# Minibinder design against a Roseibacillus lipoprotein

The target was a lipoprotein from Roseibacillus, and the sequence used may represent just one of its domains. Its binding site consisted mostly of strands and loops, where arginines lay close to exposed hydrophobic side chains.

Target sequence: MKPIVWLAGLALVGASCSSHERLEVKQFTVRAADPEWSDELMVRGEIQKRLYGAVSEEERQARRGQYYSARWRVDPAAGPIRVTFQYRQAATGSQVRALVQDIVPQAETGVAEFQIAGEAYQKGGRVLAWRTTLEQGDQLLGEKKSFLWE

Starting design, a 65-residue minibinder with two helices facing the site: DDEDLSEEEKEFVRNVAMGLYDKGFDLIEKVFGGDIDYDKLEKLFEKILKPFMKALKRALRRLLQ

Computed backbone of the complex, before any changes:
Amino acid sequence: MKPIVWLAGLALVGASCSSHERLEVKQFTVRAADPEWSDELMVRGEIQKRLYGAVSEEERQARRGQYYSARWRVDPAAGPIRVTFQYRQAATGSQVRALVQDIVPQAETGVAEFQIAGEAYQKGGRVLAWRTTLEQGDQLLGEKKSFLWE
Amino acid sequence: DDEDLSEEEKEFVRNVAMGLYDKGFDLIEKVFGGDIDYDKLEKLFEKILKPFMKALKRALRRLLQ
Repeated sequence: MKPIVWLAGLALVGASCSSHERLEVKQFTVRAADPEWSDELMVRGEIQKRLYGAVSEEERQARRGQYYSARWRVDPAAGPIRVTFQYRQAATGSQVRALVQDIVPQAETGVAEFQIAGEAYQKGGRVLAWRTTLEQGDQLLGEKKSFLWE
Repeated sequence: DDEDLSEEEKEFVRNVAMGLYDKGFDLIEKVFGGDIDYDKLEKLFEKILKPFMKALKRALRRLLQ
């Protein structure tokens, strides 16, 4: 192989790896209530309420939803960052909504968390598509999209 | 490939896929209850729905020629 072709291939891989390393997104879902009943299940539920005391059905319903953890990696000396979470929900059709966090990074890495829970989840339904971006200044440093976004 | 379709045609394909995704999620939750690895389920739906969307886009291009 000629050295020039190898160096060009290396440069492309380096740029691609750098882009992927700057933003990671994980989705977490808080469980739906059990749709089935049994005498044994109801007894276990009552025991759990007594043992833990503070967790009510209203609290469980308010926590139901979808949660997104956006891990970012930046040069903190390059200024503030903006993490944007755009999404579409089952009941909102083609409407795109956005949540934005402006962060002054104190370290090279950190996590921005977004949640669609409580009233937003109950009224809008399941998040069907999303896009998360990481920006610093006027530069887009990273982008992740769910497969249904495009 | 996607460049040959109008925005309306692309949105149609997305809406079909979103509907299948939402219904599929509903079914899985009803059958298995609550302890689901949603990251893995998302990846499974991607493996199924991406080829379906690609095939649907190809079929639309043929019908419109």

All structures and outcomes here were computed by a predictive model, and none was tested experimentally. Each variant was compared with the parent sequence, meaning the best design up to that point. Substitutions always refer to binder residues.

## The helices along target L148 and E150

The first variant combined E11→T and Y21→F in helix 1 with K50→R in helix 2. E11 had formed a salt bridge with target R88, Y21 had rested against target R126, L128, F147 and L148, and K50 had lain on F147. In this variant, predicted recognition of the target was poorer than in the parent sequence.

T11 made no lasting contact, F21 kept only L128 and L148, and R50 stayed on F147. The binder's D39 also lost its salt bridge with target K26, and its F45 left F147. The missing charge at 11 or hydroxyl at 21 could have been responsible, but their effects were not separated.

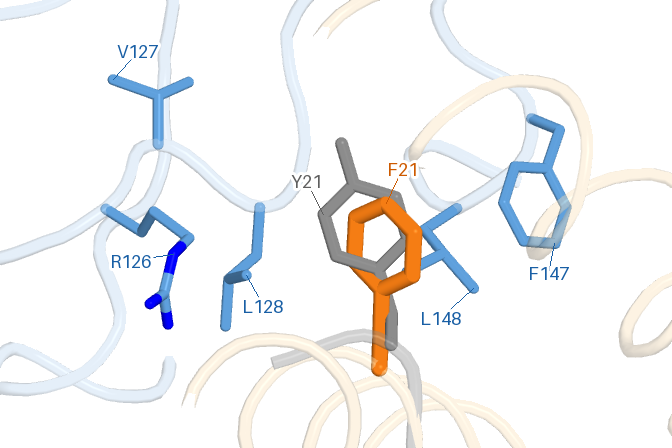
Y21→F among target R126, L128, F147 and L148, with the old side chain in gray, the new one in orange and target residues in blue. These views use one predicted model apiece and draw its polar contacts as dashes; the discussion ignores those that don't recur across predictions.

K57→R changed a helix 2 lysine that had no consistent contact with the target. With it included, the binder was predicted to track the parent sequence closely. R57 formed a salt bridge with target E150, but an exposed ion pair competes with water and may have added little. The lysine was retained.

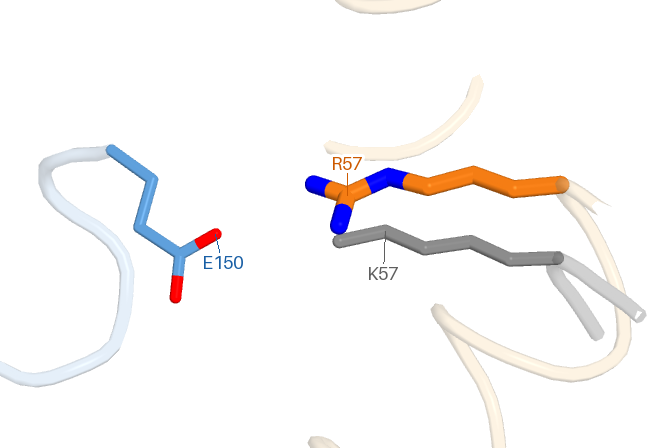
K57→R beside target E150.

R14→F, M18→V and F25→W were made together along helix 1. R14 had touched target E150 while sitting near the like charge of target R88. M18 had spanned target R88, L128 and L148, and F25 had leaned on target R126. The bottom line was poorer predicted binding.

F14 lay against R88 and W25 remained on R126, while V18 reached only L128. Valine is shorter than methionine and less suited to a helix, making it a plausible cause, though it was never tested alone.

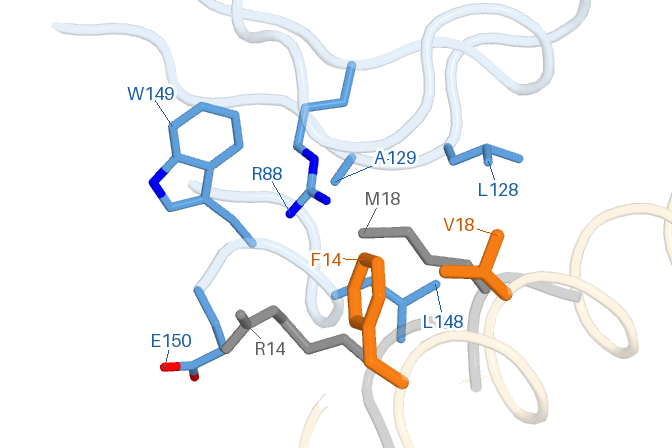
R14→F and M18→V near target R88, L128, L148 and E150.

## The connecting loop and the contacts with target F147

D35→F replaced an aspartate in the loop between the helices that had only grazed target R31. Under this substitution, the computed affinity did not move appreciably. F35 found no regular partner, so its ring apparently buried no useful surface, and it was not adopted.

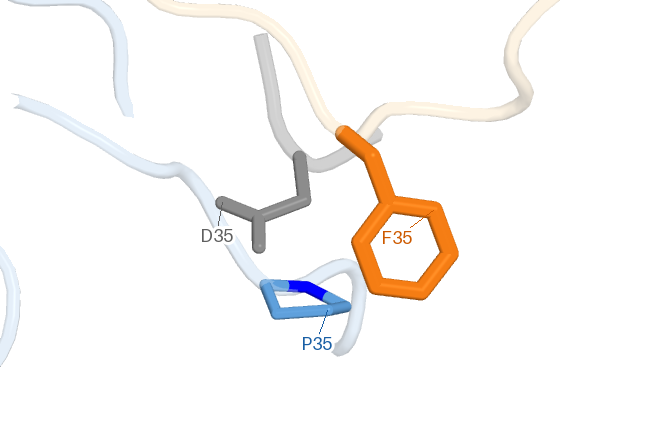
D35→F near target P35, with the old binder laid onto the new pose.

D35→H changed the same loop residue, alongside F45→M and E46→L in helix 2, where both original side chains had rested on target F147. The predicted call was far worse. The model could not place the binder confidently, so there were no reliable contacts to interpret. Since position 35 had tolerated phenylalanine, suspicion fell on the two changes beside F147, although histidine was not ruled out.

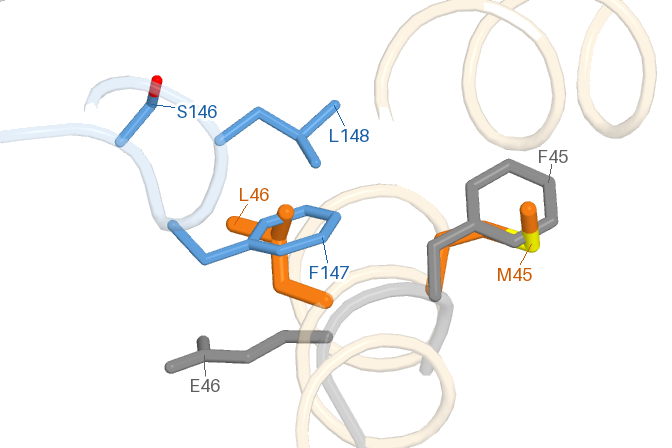
E46→L and F45→M near target S146, F147 and L148, with the variant laid onto the earlier design's pose.

## Around target R126 and R31

D22→L replaced a helix 1 aspartate that had paired with target R126 and touched target L128. In this variant, modelled recognition fell below that of the parent sequence. L22 still touched both residues but could not form the salt bridge, and the binder's D39 lost its pairing with target K26. This single substitution suggested that charge mattered more at position 22 than extra hydrophobic surface.

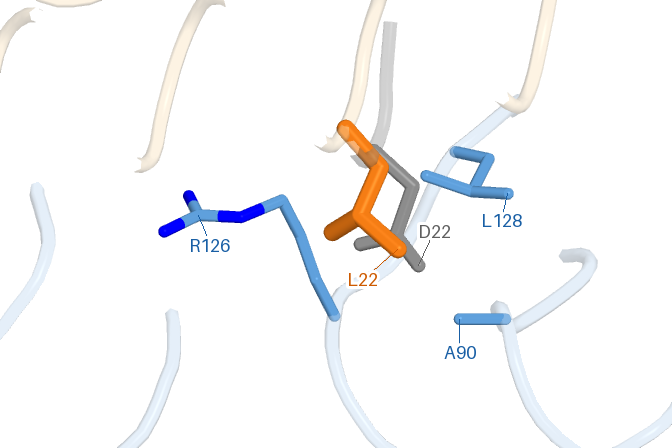
D22→L with target A90, R126 and L128.

G34→D in the loop came with L44→I in helix 2. G34 had brushed target R31, and L44 had no persistent target contact. With both included, the binder was expected to outbind the parent sequence.

D34 formed a salt bridge with R31 and touched target A33, while I44 remained uninvolved. The binder also gained hydrogen bonds from N15 to target R88 and from Y38 to R31, and lost the pairing of D39 with target K26. An acid beside R31 was the most direct explanation, though I44 could have contributed through helix packing. Both substitutions entered the parent sequence.

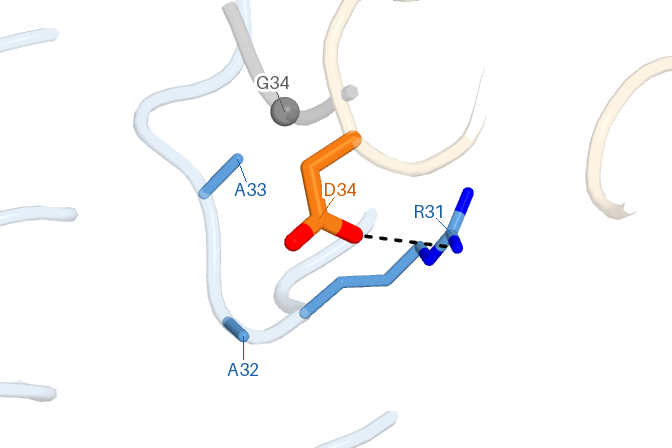
G34→D beside target R31, A32 and A33.

E29→R reversed the charge of a helix 1 glutamate that by then bridged both target R31 and R126. The result was much poorer predicted binding. No dependable pose emerged, probably because a positive side chain between two arginines turned attraction into repulsion.

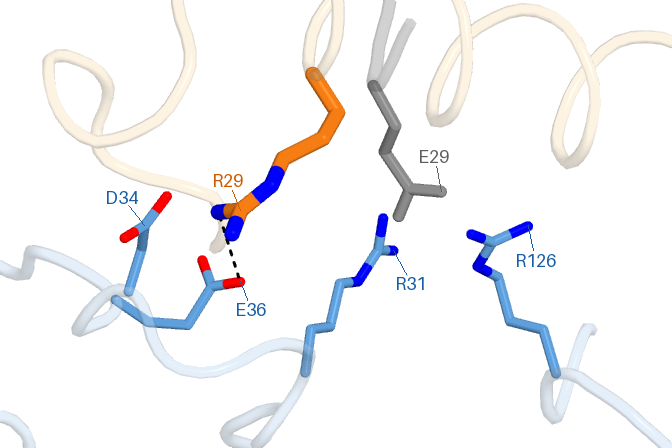
E29→R among the target's R31, D34, E36 and R126.

E11→Q and E29→L neutralized two helix 1 acids, the first paired with target R88 and the second with target R31 and R126. Under these substitutions, predicted affinity moved downward. Q11 and L29 made only glancing contact with those arginines, and the binder's Y38 switched its hydrogen bond from R31 to R126. The lost salt bridges likely explained the decline, though neither position could be blamed individually.

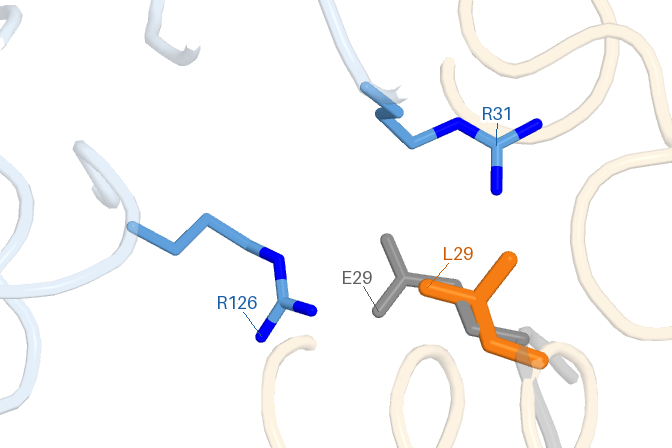
E29→L with target R31 and R126.

D22→E was paired with E46→G. D22 had contacted target R126 and L128, and E46 had lain against target F147. The computed call was far worse, with no trustworthy placement of the binder. Glutamate kept the charge at 22 but may have been too long, while glycine removed the side chain at 46 and could have loosened helix 2. Either might have accounted for the result.

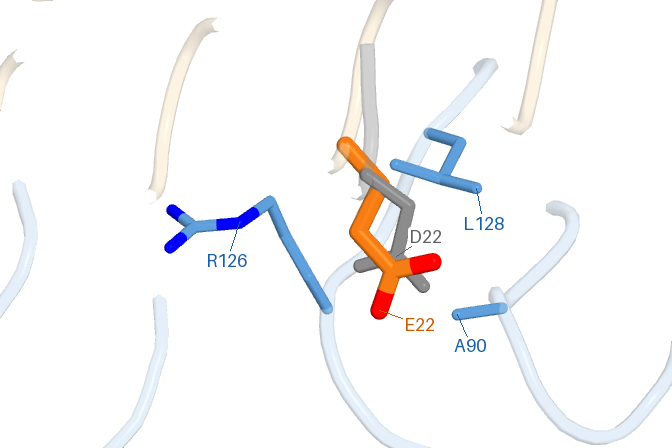
D22→E near target A90, R126 and L128.

I28→A shortened a helix 1 residue that had no steady contact with the target. In this variant, predicted recognition improved over the parent sequence. A28 made no regular contact either, and the binder actually lost the salt bridge from E29 and the hydrogen bond from Y38 to target R31. The contacts did not explain the gain, which may have come from alanine's helix preference or from altered packing within the binder. A28 was carried forward.

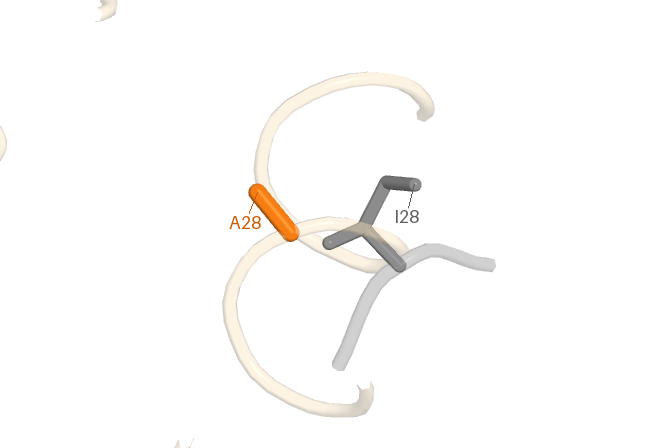
I28→A, with no target residue near enough to be drawn.

## Helix 1 from target R88 to R126, and the edge at target T29

E11→K and D22→P in helix 1 were combined with Y38→E in helix 2. The two acids had paired with target R88 and R126, respectively, and Y38 had rested on target T29. With these included, the binder was predicted to underperform the parent sequence by a wide margin.

Its position on the target became uncertain. Each change had a plausible cost: lysine put a like charge near R88, proline removed an acid and could have kinked the helix, and glutamate gave up the aromatic surface against T29.

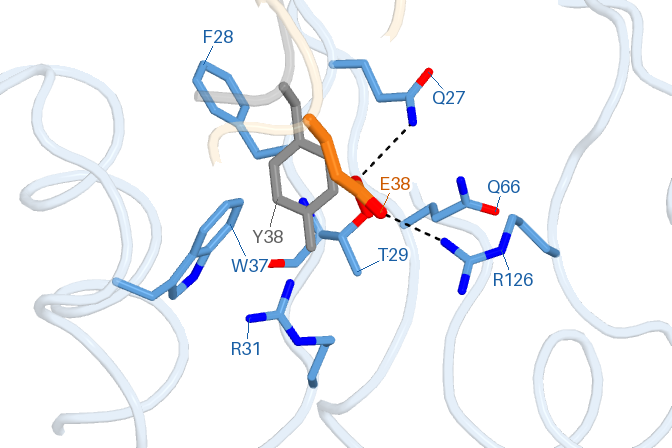
Y38→E near target Q27, T29, R31 and R126.

M18→W was made with D35→V. M18 had covered target R88, L128 and L148, whereas D35 in the loop no longer had a stable contact. The bottom line was far poorer modelled binding.

W18 kept all three partners and added a hydrogen bond to the backbone of L148, and V35 stayed clear of the target. However, the binder's E11 and N15 both lost their polar links to R88. The bulky indole may have crowded that arginine away from them, although a loop effect from valine remained possible.

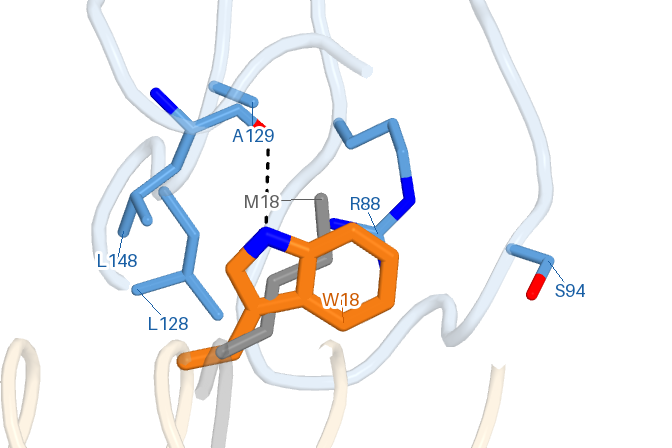
M18→W among target R88, S94, L128, A129 and L148.

R14→L and F25→M in helix 1 were combined with K43→W in helix 2. R14 had touched target E150 and hydrogen-bonded to its backbone, but sat close to positively charged target R88. F25 had lain on target R126, and K43 had no regular partner. Under these substitutions, expected affinity moved upward.

L14 settled on target L148, M25 stayed on R126, and W43 made no lasting contact. Three other binder contacts lapsed: N15 with R88, M18 with L148 and Y21 with R126. Trading repulsion for a hydrophobic contact at 14 was a reasonable explanation, but an unconfirmed one, since F14 had also removed that charge in a variant that fared worse. All three substitutions joined the parent sequence.

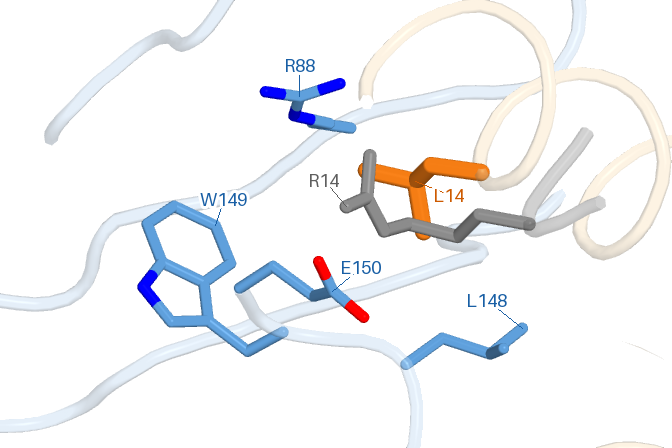
R14→L near target R88, L148, W149 and E150.

D26→N in helix 1 was paired with K57→R in helix 2. D26 had formed a salt bridge with target R126, and K57 by then had one with target E150. The predicted call was no real difference. N26 hydrogen-bonded to R126 and R57 kept the link to E150. A neutral polar group seemed sufficient at 26, perhaps because the binder's D22 and E29 still supplied charge. The parent sequence was left unchanged.

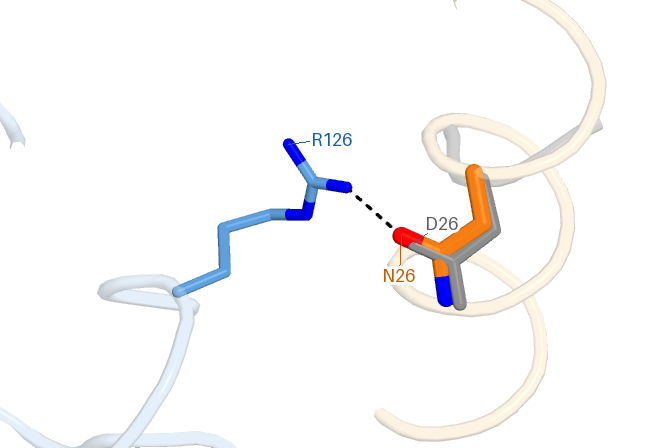
D26→N beside target R126.

G19→R and K30→E in helix 1 came with L41→V in helix 2, all at positions without consistent target contacts. In this variant, computed recognition was about equal to that of the parent sequence. The new side chains did not engage the target either, which probably explained the tolerance, and none was kept.

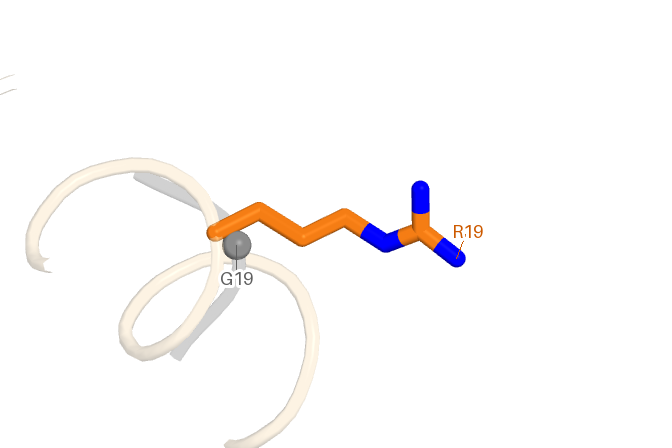
G19→R, with no target residue within drawing range.

D26→E was combined with Y38→T. D26 had paired with target R126, and Y38 had rested against target T29 and R31. With both included, the binder was predicted to fall far short of the parent sequence.

E26 scarcely reached R126, while T38 touched T29 and hydrogen-bonded to R31. Given that asparagine had been tolerated at 26, the extra length of glutamate may have mattered more than the charge. Losing the large ring at 38 was an equally plausible cause.

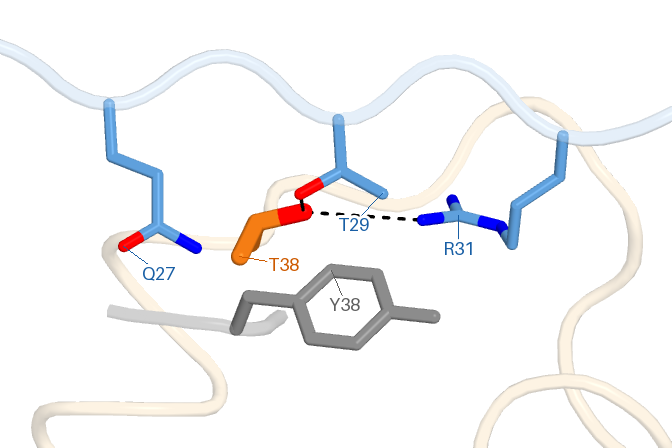
Y38→T with target Q27, T29 and R31.

## The overall design

The best design carried R14→L, F25→M, I28→A, G34→D, K43→W and L44→I. It was predicted to bind far better than the starting design, with a confidently modelled interface.

Final sequence: DDEDLSEEEKEFVLNVAMGLYDKGMDLAEKVFGDDIDYDKLEWIFEKILKPFMKALKRALRRLLQ

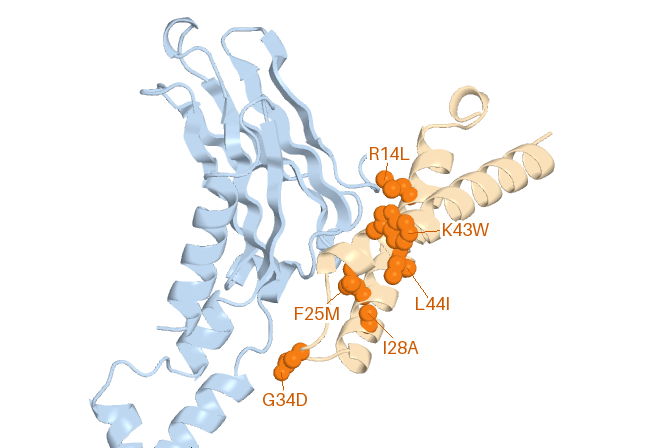
The final complex, with the target in pale blue, the binder in pale orange and side chains that differ from the start as orange spheres.

## What the predictions favored

The predictions favored acids facing the target's arginines. The clearest cases were the binder's D22 and E29 at target R126, with E11 at target R88 supported only by combined variants. Position 26 accepted aspartate or asparagine. D34 arrived with a predicted gain, but its salt bridge was absent from the final model, where target R31 was held by backbone hydrogen bonds involving the binder's E29 and G33.

Between these charges, the favored binder offered hydrophobic side chains: L14 on target L148, a flexible M18 on target R88 and L128, Y21 across target L128, F147 and L148, and M25 on target R126. In helix 2, Y38 covered target T29 and R31, while E42, E46, L49 and K50 lay around target F147. Either lysine or arginine at 57 could pair with target E150. Away from the interface, alanine was preferred to isoleucine at 28.

The clearest things to avoid were a positive charge at 29 and a hydrophobic replacement for D22. Combined variants also argued against removing the acid at 11, shrinking or enlarging M18, lengthening D22 or D26 to glutamate, and replacing Y21, Y38, F45 or E46. An added salt bridge or hydrogen bond did not by itself ensure better predicted binding.